# Fitting a minibinder to an Activator of Hsp90 ATPase-like protein

This site poses a mixed chemical problem: a binder must cover nonpolar side chains spread over strands and loops, while accommodating exposed backbone groups and nearby charges. The target is an Activator of Hsp90 ATPase-like protein from Hyphomicrobiales, possibly a single domain of it, and the binder has 72 residues.

Target sequence: MEVSAEVRWFWETDVPPELNDWFVNSSMHLFPPGGEELREDVYLHDPKQVELGVKARGEKPGLEVKGLVGRAGPLSEGAFHGEIEIWTKWTSRILTLPAATIVTSKARWLRKFDTGEGAPREIELNAKCKPVREDLPVRGCNVELTTIKTDDGKVAWTFGFEAFGKLDEVCEQLRAVAASMSARQPPDFGHPSLKSYPAWLAER

Starting binder: DDFDFDYFMRFDFDDDDGDRFLEIRIGADGLLRIRFRNSDGNVSYYDFDDDDDDDDIDAIFDAIFLDLLFLR

This is the structural model for those sequences.
């Protein structure tokens, strides 16, 4: 069982070109992001479960189950404002999805930070969103920019922070990475819907 | 002891006919408490901390989600 702190926003449009260009190409970044990674994720469709998400794990047998277990107060770090959620994640290697599903096609850009010691340290990623020179951190934070199409033709993009590691550290780690990203002068994000993937998928 | 847990959530699965639920409490140092009512109406309790084997925790969740996702 893993724990994370998360903040995520959804827009039901195409990603603004200036925001995409900032995330991918700004000279204020130390590294290019990982990606663009194209993937297909299959989710359990349950409109009553906005706080529990079930997803098929890539090409391996198994499921990833993610449950919202609480809220940890506001995020207010420069350009980034929201409410921090606490999630747990369980992985089954043996269970498969039941019949009612939503298929999503994603194009993903990823930045990853090691937060294990001191200030957050960004890690260089390759086009498959894997570290180039080191192992995956045990304590870290993901920053993700993803465009999505669902199998019923809906289009969205999403941006979010996901800090992982120890429960008593993940909120501070998320805030520190959000501050680091805000210092890189992002464009105005507008006023998006603050949502999780289960909540966004349940709106069908 | 309930003051040692930072977060609590209850998931209900049978709005119309049944009363299966999963309750999760988590805290620092790997504190994890689970209360689960299955499709037969039996309630189980599990308490874990950072001394417990992750494989044992994973096996409990496999059994729980087998019931919740595939059994009515």
């Amino acid at each position: 069982m893993e724990v994370s702190a998360e903040v995520r926003w959804f827009w039901e449009t195409d990603v603004p070109p200036e925001l995409n260009d900032w995330f991918v190409n700004s000279s204020m970044h130390l590294f290019p992001p990982g990606g663009e990674e194209l993937r297909e994720d299959v989710y359990l469709h349950d409109p009553k479960q906005v706080e529990l998400g079930v997803k098929a794990r890539g090409e391996k047998p198994g499921l990833e189950v993610k449950g919202l277990v609480g809220r940890a107060g506001p995020l207010s770090e420069g350009a980034f404002h929201g409410e921090i959620e606490i999630w747990t994640k369980w992985t089954s290697r043996i269970l498969t999805l039941p019949a009612a599903t939503i298929v999503t096609s994603k194009a993903r850009w990823l930045r990853k930070f090691d937060t294990g010691e001191g200030a957050p340290r960004e890690i260089e990623l390759n086009a498959k969103c894997k570290p180039v020179r080191e192992d995956l951190p045990v304590r870290g934070c993901n920053v993700e920019l993803t465009t999505i199409k669902t199998d019923d033709g809906k289009v969205a993009w999403t941006f979010g922070f996901e800090a992982f590691g120890k429960l008593d550290e993940v909120c501070e780690q998320l805030r520190a990475v959000a501050a680091s990203m805000s210092a890189r002068q992002p464009p105005d994000f507008g006023h998006p819907s603050l949502k999780s993937y289960p909540a966004w998928l349940a709106e069908r | 002891d309930d003051f040692d847990f930072d977060y609590f959530m209850r998931f209900d699965f049978d709005d119309d006919d049944g009363d299966r639920f999963l309750e999760i409490r988590i805290g620092a140092d790997g504190l994890l408490r689970i209360r689960f009512r299955n499709s037969d109406g039996n309630v189980s309790y599990y308490d874990f901390d950072d001394d417990d084997d992750d494989d044992d925790i994973d096996a409990i969740f496999d059994a729980i989600f087998l019931d919740l996702l595939f059994l009515r």

All structures and outcomes here are computed, and none comes from a measurement.

At the start, the binder's first strand lies along target residues G67 to G70, and the following loop reaches target K48 and L52. Its second strand touches target V69, T88, W90 and L167, while its helix covers a patch that includes target V65, W90 and L95. Each candidate is made from the parent sequence, meaning the best design so far, and compared with it.

## The first strand and its loop

With M9F in place, predicted binding is weaker than for the parent sequence, so methionine stays. Both side chains rest against target L68 and V69. The ring finds no new partner, and its rigid bulk may suit this spot less well than a flexible chain.

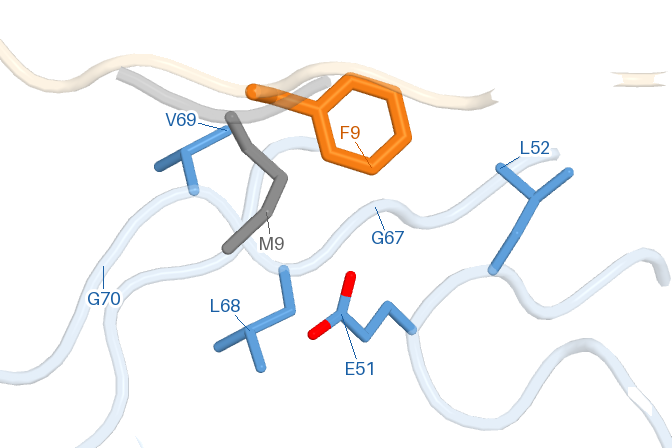
M9F beside target E51, L52 and G67 to G70, with the old side chain in gray, the new one in orange and target residues in blue. The close-ups each come from a single predicted structure, whose polar contacts are dashed; the description keeps to bonds found in a majority of the models.

The next candidate carries F13V, and its modelled binding is diminished. Binder F13 reaches from the loop to target L52, whereas valine makes no lasting contact. Binder F11 also loses target G67, and the backbone of binder D12 loses its hydrogen bond to target Q49. The ring, which is retained, probably steadies this whole stretch.

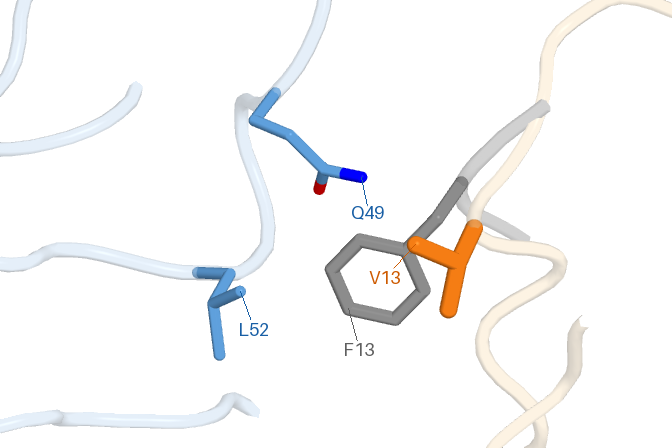
F13V with target Q49 and L52.

The binder with F8S is predicted to outbind the parent sequence and takes its place. Position 8 forms a backbone-to-backbone hydrogen bond with target V69 with either side chain, and binder D62 now touches target W90. These contacts do not clearly explain the gain, though removing a nonpolar ring with no partner on the target may help.

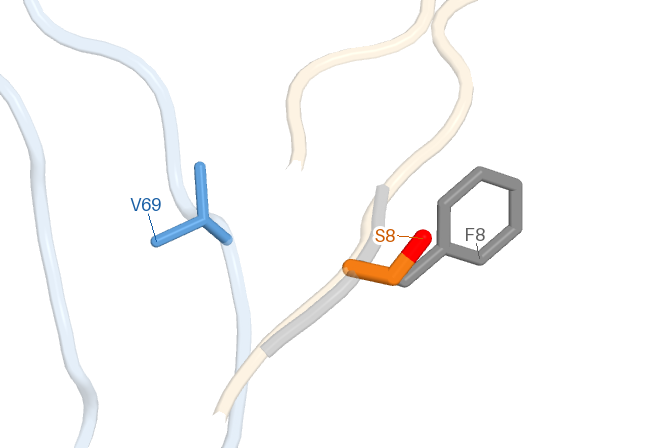
F8S beside target V69.

## The middle of the helix

With F65W+L66F in place, computed binding is stronger than for the parent sequence, and both substitutions are carried forward. Tryptophan keeps the contacts of binder F65 with target L52, V65 and W90 and extends to V54. Binder position 66 still lies against target L95. Larger aromatics plausibly fill this nonpolar patch better, but neither substitution can be credited alone.

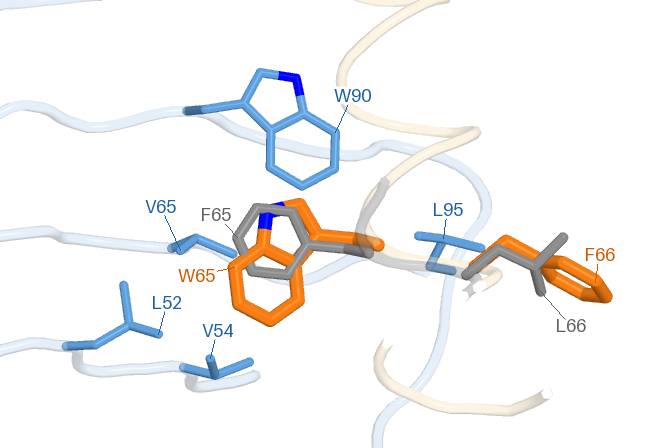
F65W+L66F among target L52, V54, V65, W90 and L95.

## The strands around target V69

For the M9N candidate, predicted binding is enhanced, and N9 joins the parent sequence. Where methionine only leaned on target L68 and V69, asparagine hydrogen-bonds to target E51 and the L68 backbone while still touching V69. Binder Y7 also gains target A72. A small amide seems well suited to the polar groups among these nonpolar side chains.

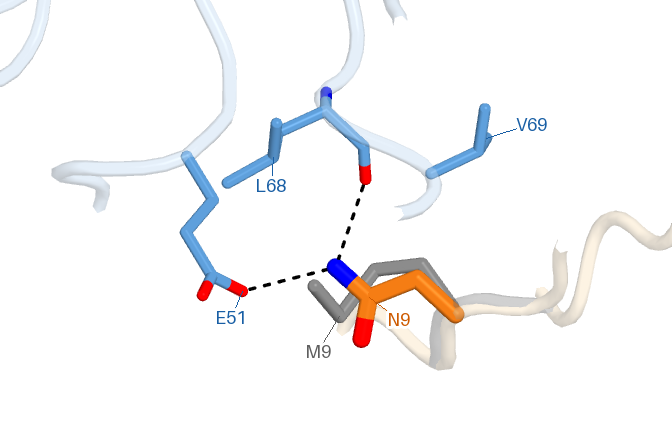
M9N with target E51, L68 and V69.

The binder with I26V roughly matches the parent sequence in predicted binding, and I26 stays. Shorter by a carbon, this second-strand residue keeps target L167 but lets go of V69 and T88, while binder F70 loses target P98. Lost contacts do not always carry a visible cost.

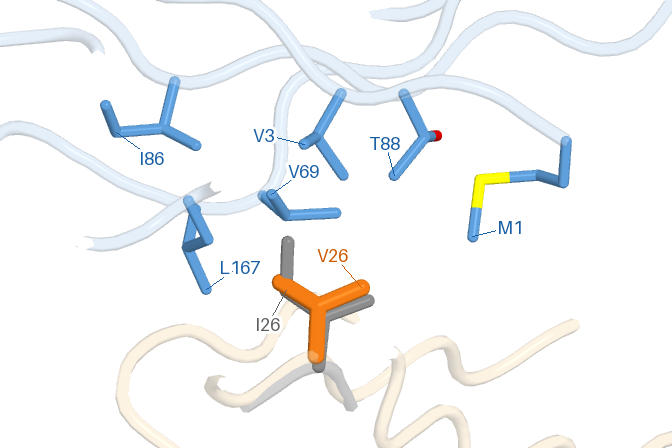
I26V amid target M1, V3, V69, I86, T88 and L167.

## The helix near target M1 and W90

With F61Y in place, modelled binding is far weaker than for the parent sequence, which keeps F61. Phenylalanine sits against target M1 and W90, but tyrosine has no stable contact and the binder docks differently. Its added hydroxyl may be hard to fit, or to bury without a hydrogen-bond partner.

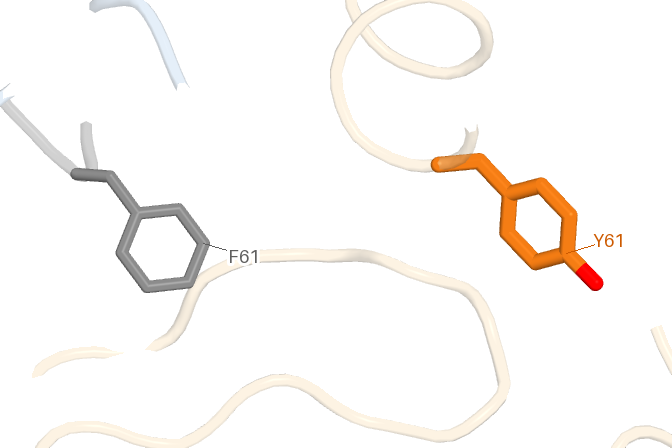
F61Y, with the old binder laid onto the new pose and no target residue near enough to draw.

In the F61L+W65F candidate, predicted binding is preserved, and the parent sequence stands. Leucine maintains the contacts with target M1 and W90. Phenylalanine at 65 keeps target L52, V65 and W90 but gives up V54, and binder D58 gains a hydrogen bond to W90. Tryptophan thus appears dispensable here, although the changes could offset each other.

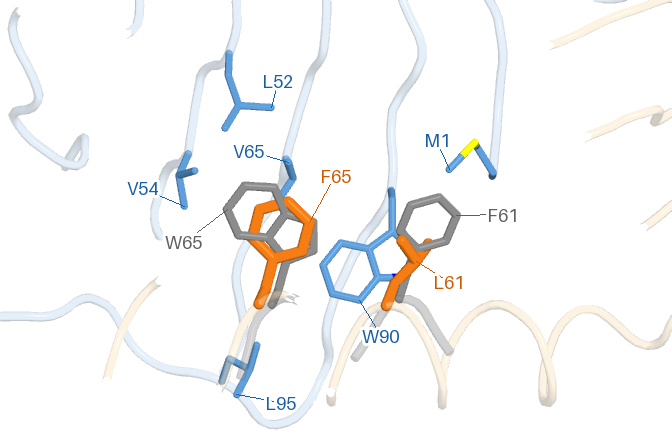
F61L+W65F with target M1, L52, V54, V65, W90 and L95.

The binder with A28L+F61L is expected to match the parent sequence and is not adopted. Binder A28, on the second strand, only grazes target L167, while leucine settles against L167 and D168. Binder L61 again meets target M1 and W90, and the bond from binder D58 to W90 recurs. Position 61 seems to accept a nonpolar side chain without a ring.

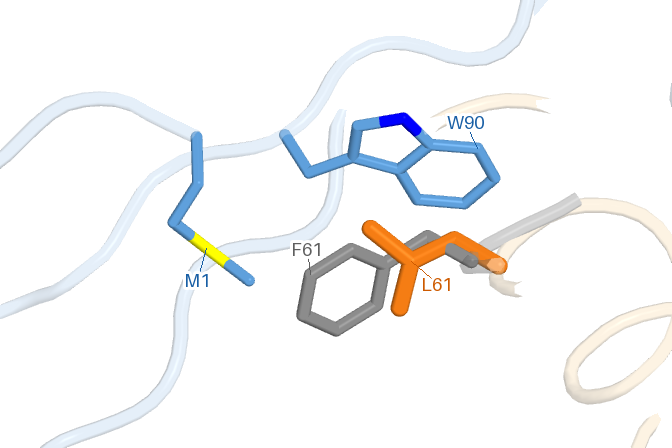
The F61L substitution beside target M1 and W90.

## The first strand, the helix and their neighbours

With N9S in place, computed binding is weaker than for the parent sequence, so N9 remains. Serine keeps the hydrogen bond to the target L68 backbone and the contact with V69, but loses the bond to E51. This suggests that the amide's reach matters as well as its polarity.

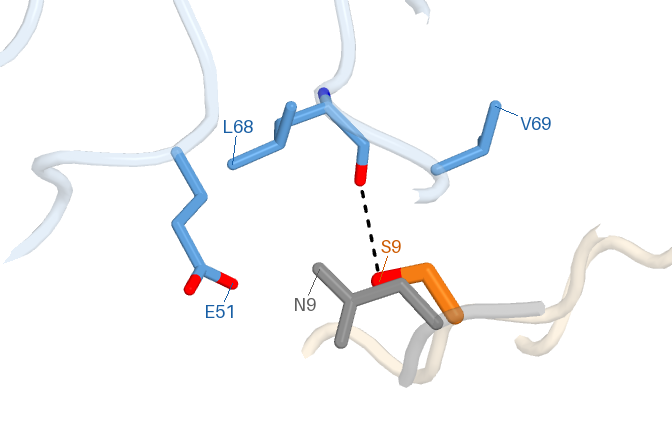
N9S with target E51, L68 and V69.

For F11D+F70Y, predicted binding is greatly diminished, and the pair is dropped. In the parent sequence, binder F11 lies against target E51, L52 and G67, and binder F70 against target P98. The candidate cannot be placed reliably, so its contacts are unknown. Putting a carboxylate near E51 is a plausible cause, but F70Y may contribute.

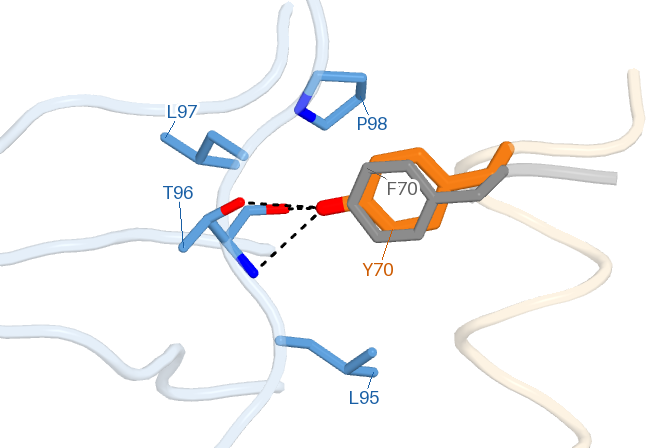
The F70Y substitution with target L95, T96, L97 and P98.

The binder with N9E+F70Q is predicted to underperform the parent sequence and is set aside. Glutamate still touches target V69, but trades asparagine's hydrogen bonds for a negative charge close to target E51. Glutamine loses hold of target P98. Binder L69 shifts from P98 to target V54, and binder I24 loses V69. Repulsion and lost packing could both play a part.

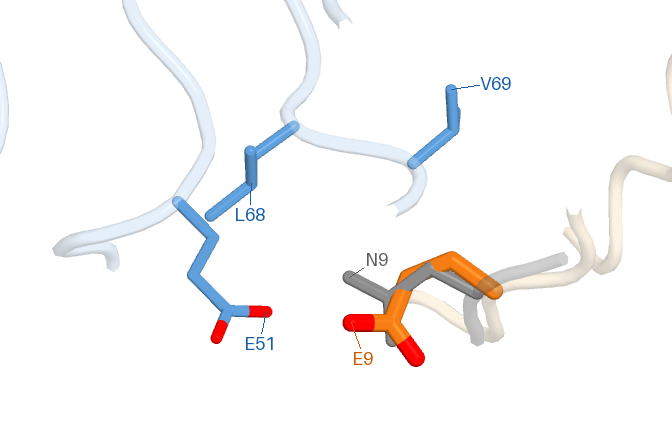
The N9E substitution beside target E51, L68 and V69.

With D6T+W65Y in place, modelled binding is much weaker than for the parent sequence, and neither is kept. Threonine lacks the contact of binder D6 with target L167. Tyrosine retains target V65 and W90 but loses L52 and V54. Binder Y7 and I26 also lose target A72 and V69, respectively. A hydroxyl may be unwelcome in the nonpolar patch, though its effect cannot be separated from that of D6T.

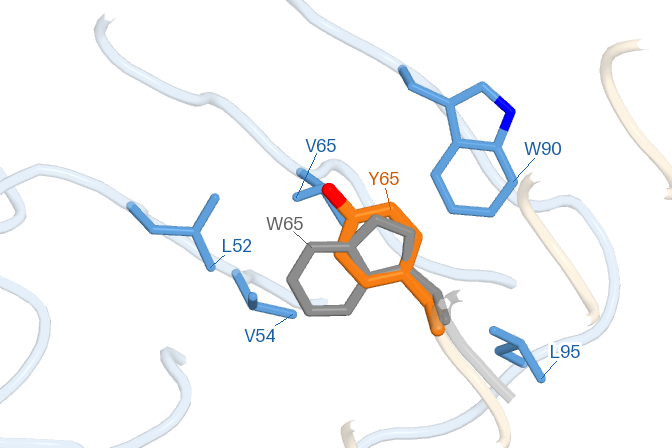
The W65Y substitution among target L52, V54, V65, W90 and L95.

The S8L+F70H candidate has sharply diminished predicted binding and is discarded. Leucine preserves the backbone bond to target V69, while histidine exchanges packing against target P98 for a hydrogen bond to the T96 backbone. Binder I26 loses target V69 and T88, and binder L69 moves from P98 to target V54. Either substitution may be responsible, and the new hydrogen bond evidently does not compensate.

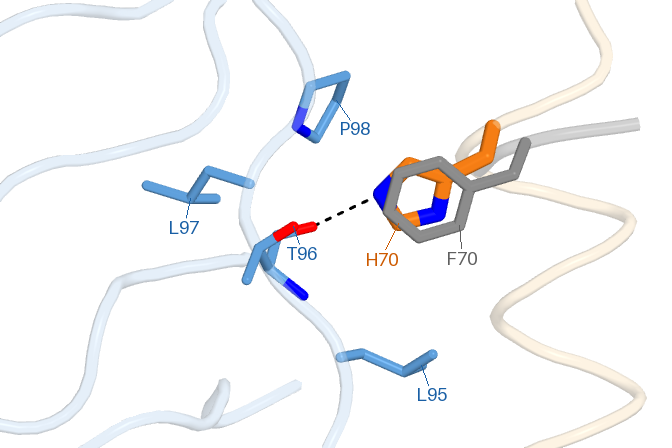
The F70H substitution with target L95, T96, L97 and P98.

The binder with F11Y+I24L is computed to bind about as well as the parent sequence, which is unchanged. Tyrosine keeps the ring's contacts with target E51, L52 and G67 and adds a hydrogen bond to the L68 backbone. Leucine touches target V69 just as isoleucine does. This hydroxyl has a partner, which may explain why it is tolerated.

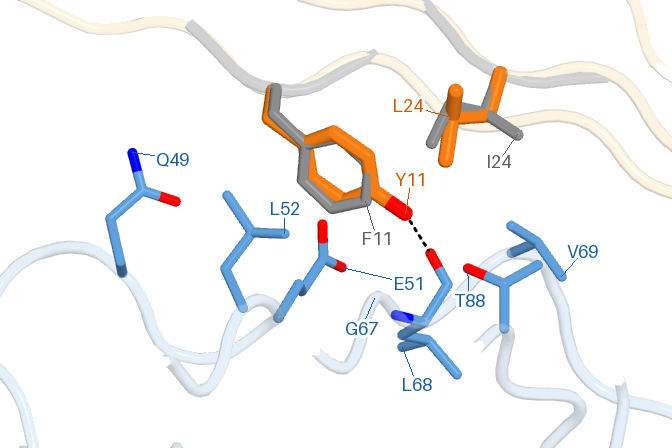
F11Y+I24L with target Q49, E51, L52, G67, L68, V69 and T88.

With F13N in place, predicted binding is far weaker than for the parent sequence, so F13 stays. Like valine, asparagine fails to hold target L52, and the backbone bond from binder D12 to target Q49 disappears. Binder D15 also loses its salt bridge with target K48, and binder L69 loses target P98. Both variants point to the ring as an anchor for the loop.

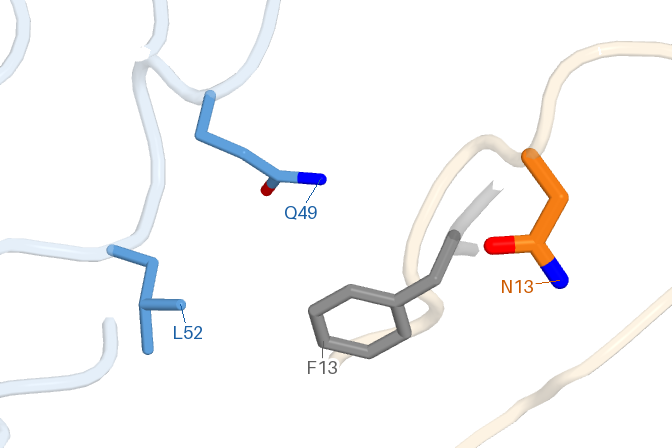
F13N with target Q49 and L52.

## The whole interface

The best design carries F8S+M9N+F65W+L66F. It is predicted to bind far better than the starting binder, with a confidently modelled interface.

Final binder: DDFDFDYSNRFDFDDDDGDRFLEIRIGADGLLRIRFRNSDGNVSYYDFDDDDDDDDIDAIFDAIWFDLLFLR

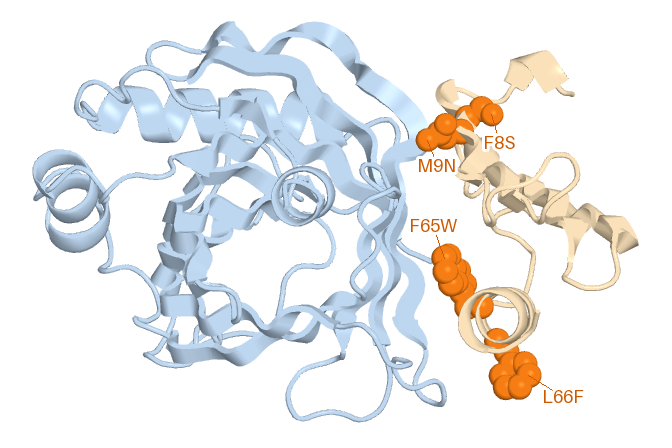
The final complex, with the target in pale blue, the binder in pale orange and the side chains of F8S+M9N+F65W+L66F as orange spheres.

Along the binder's first strand, the predictions favor serine at 8, where the backbone pairs with target V69, and asparagine at 9, which bonds to target E51 and L68. They favor phenylalanine at 13 against target L52, and probably an aromatic ring at 11. On the second strand, similar aliphatic residues appear interchangeable at 24 and 26.

On the helix, they favor nonpolar cover: phenylalanine or leucine at 61 against target M1 and W90, and the binder pair W65 and F66 over target L52, V54, V65, W90 and L95. Phenylalanine at 70, against target P98, is the cautious choice, although its replacements appear only in pairs.

The predictions argue most directly against tyrosine at binder position 61, valine or asparagine at 13, and phenylalanine or serine at 9. Paired substitutions also suggest avoiding tyrosine at 65 and negative charge beside target E51.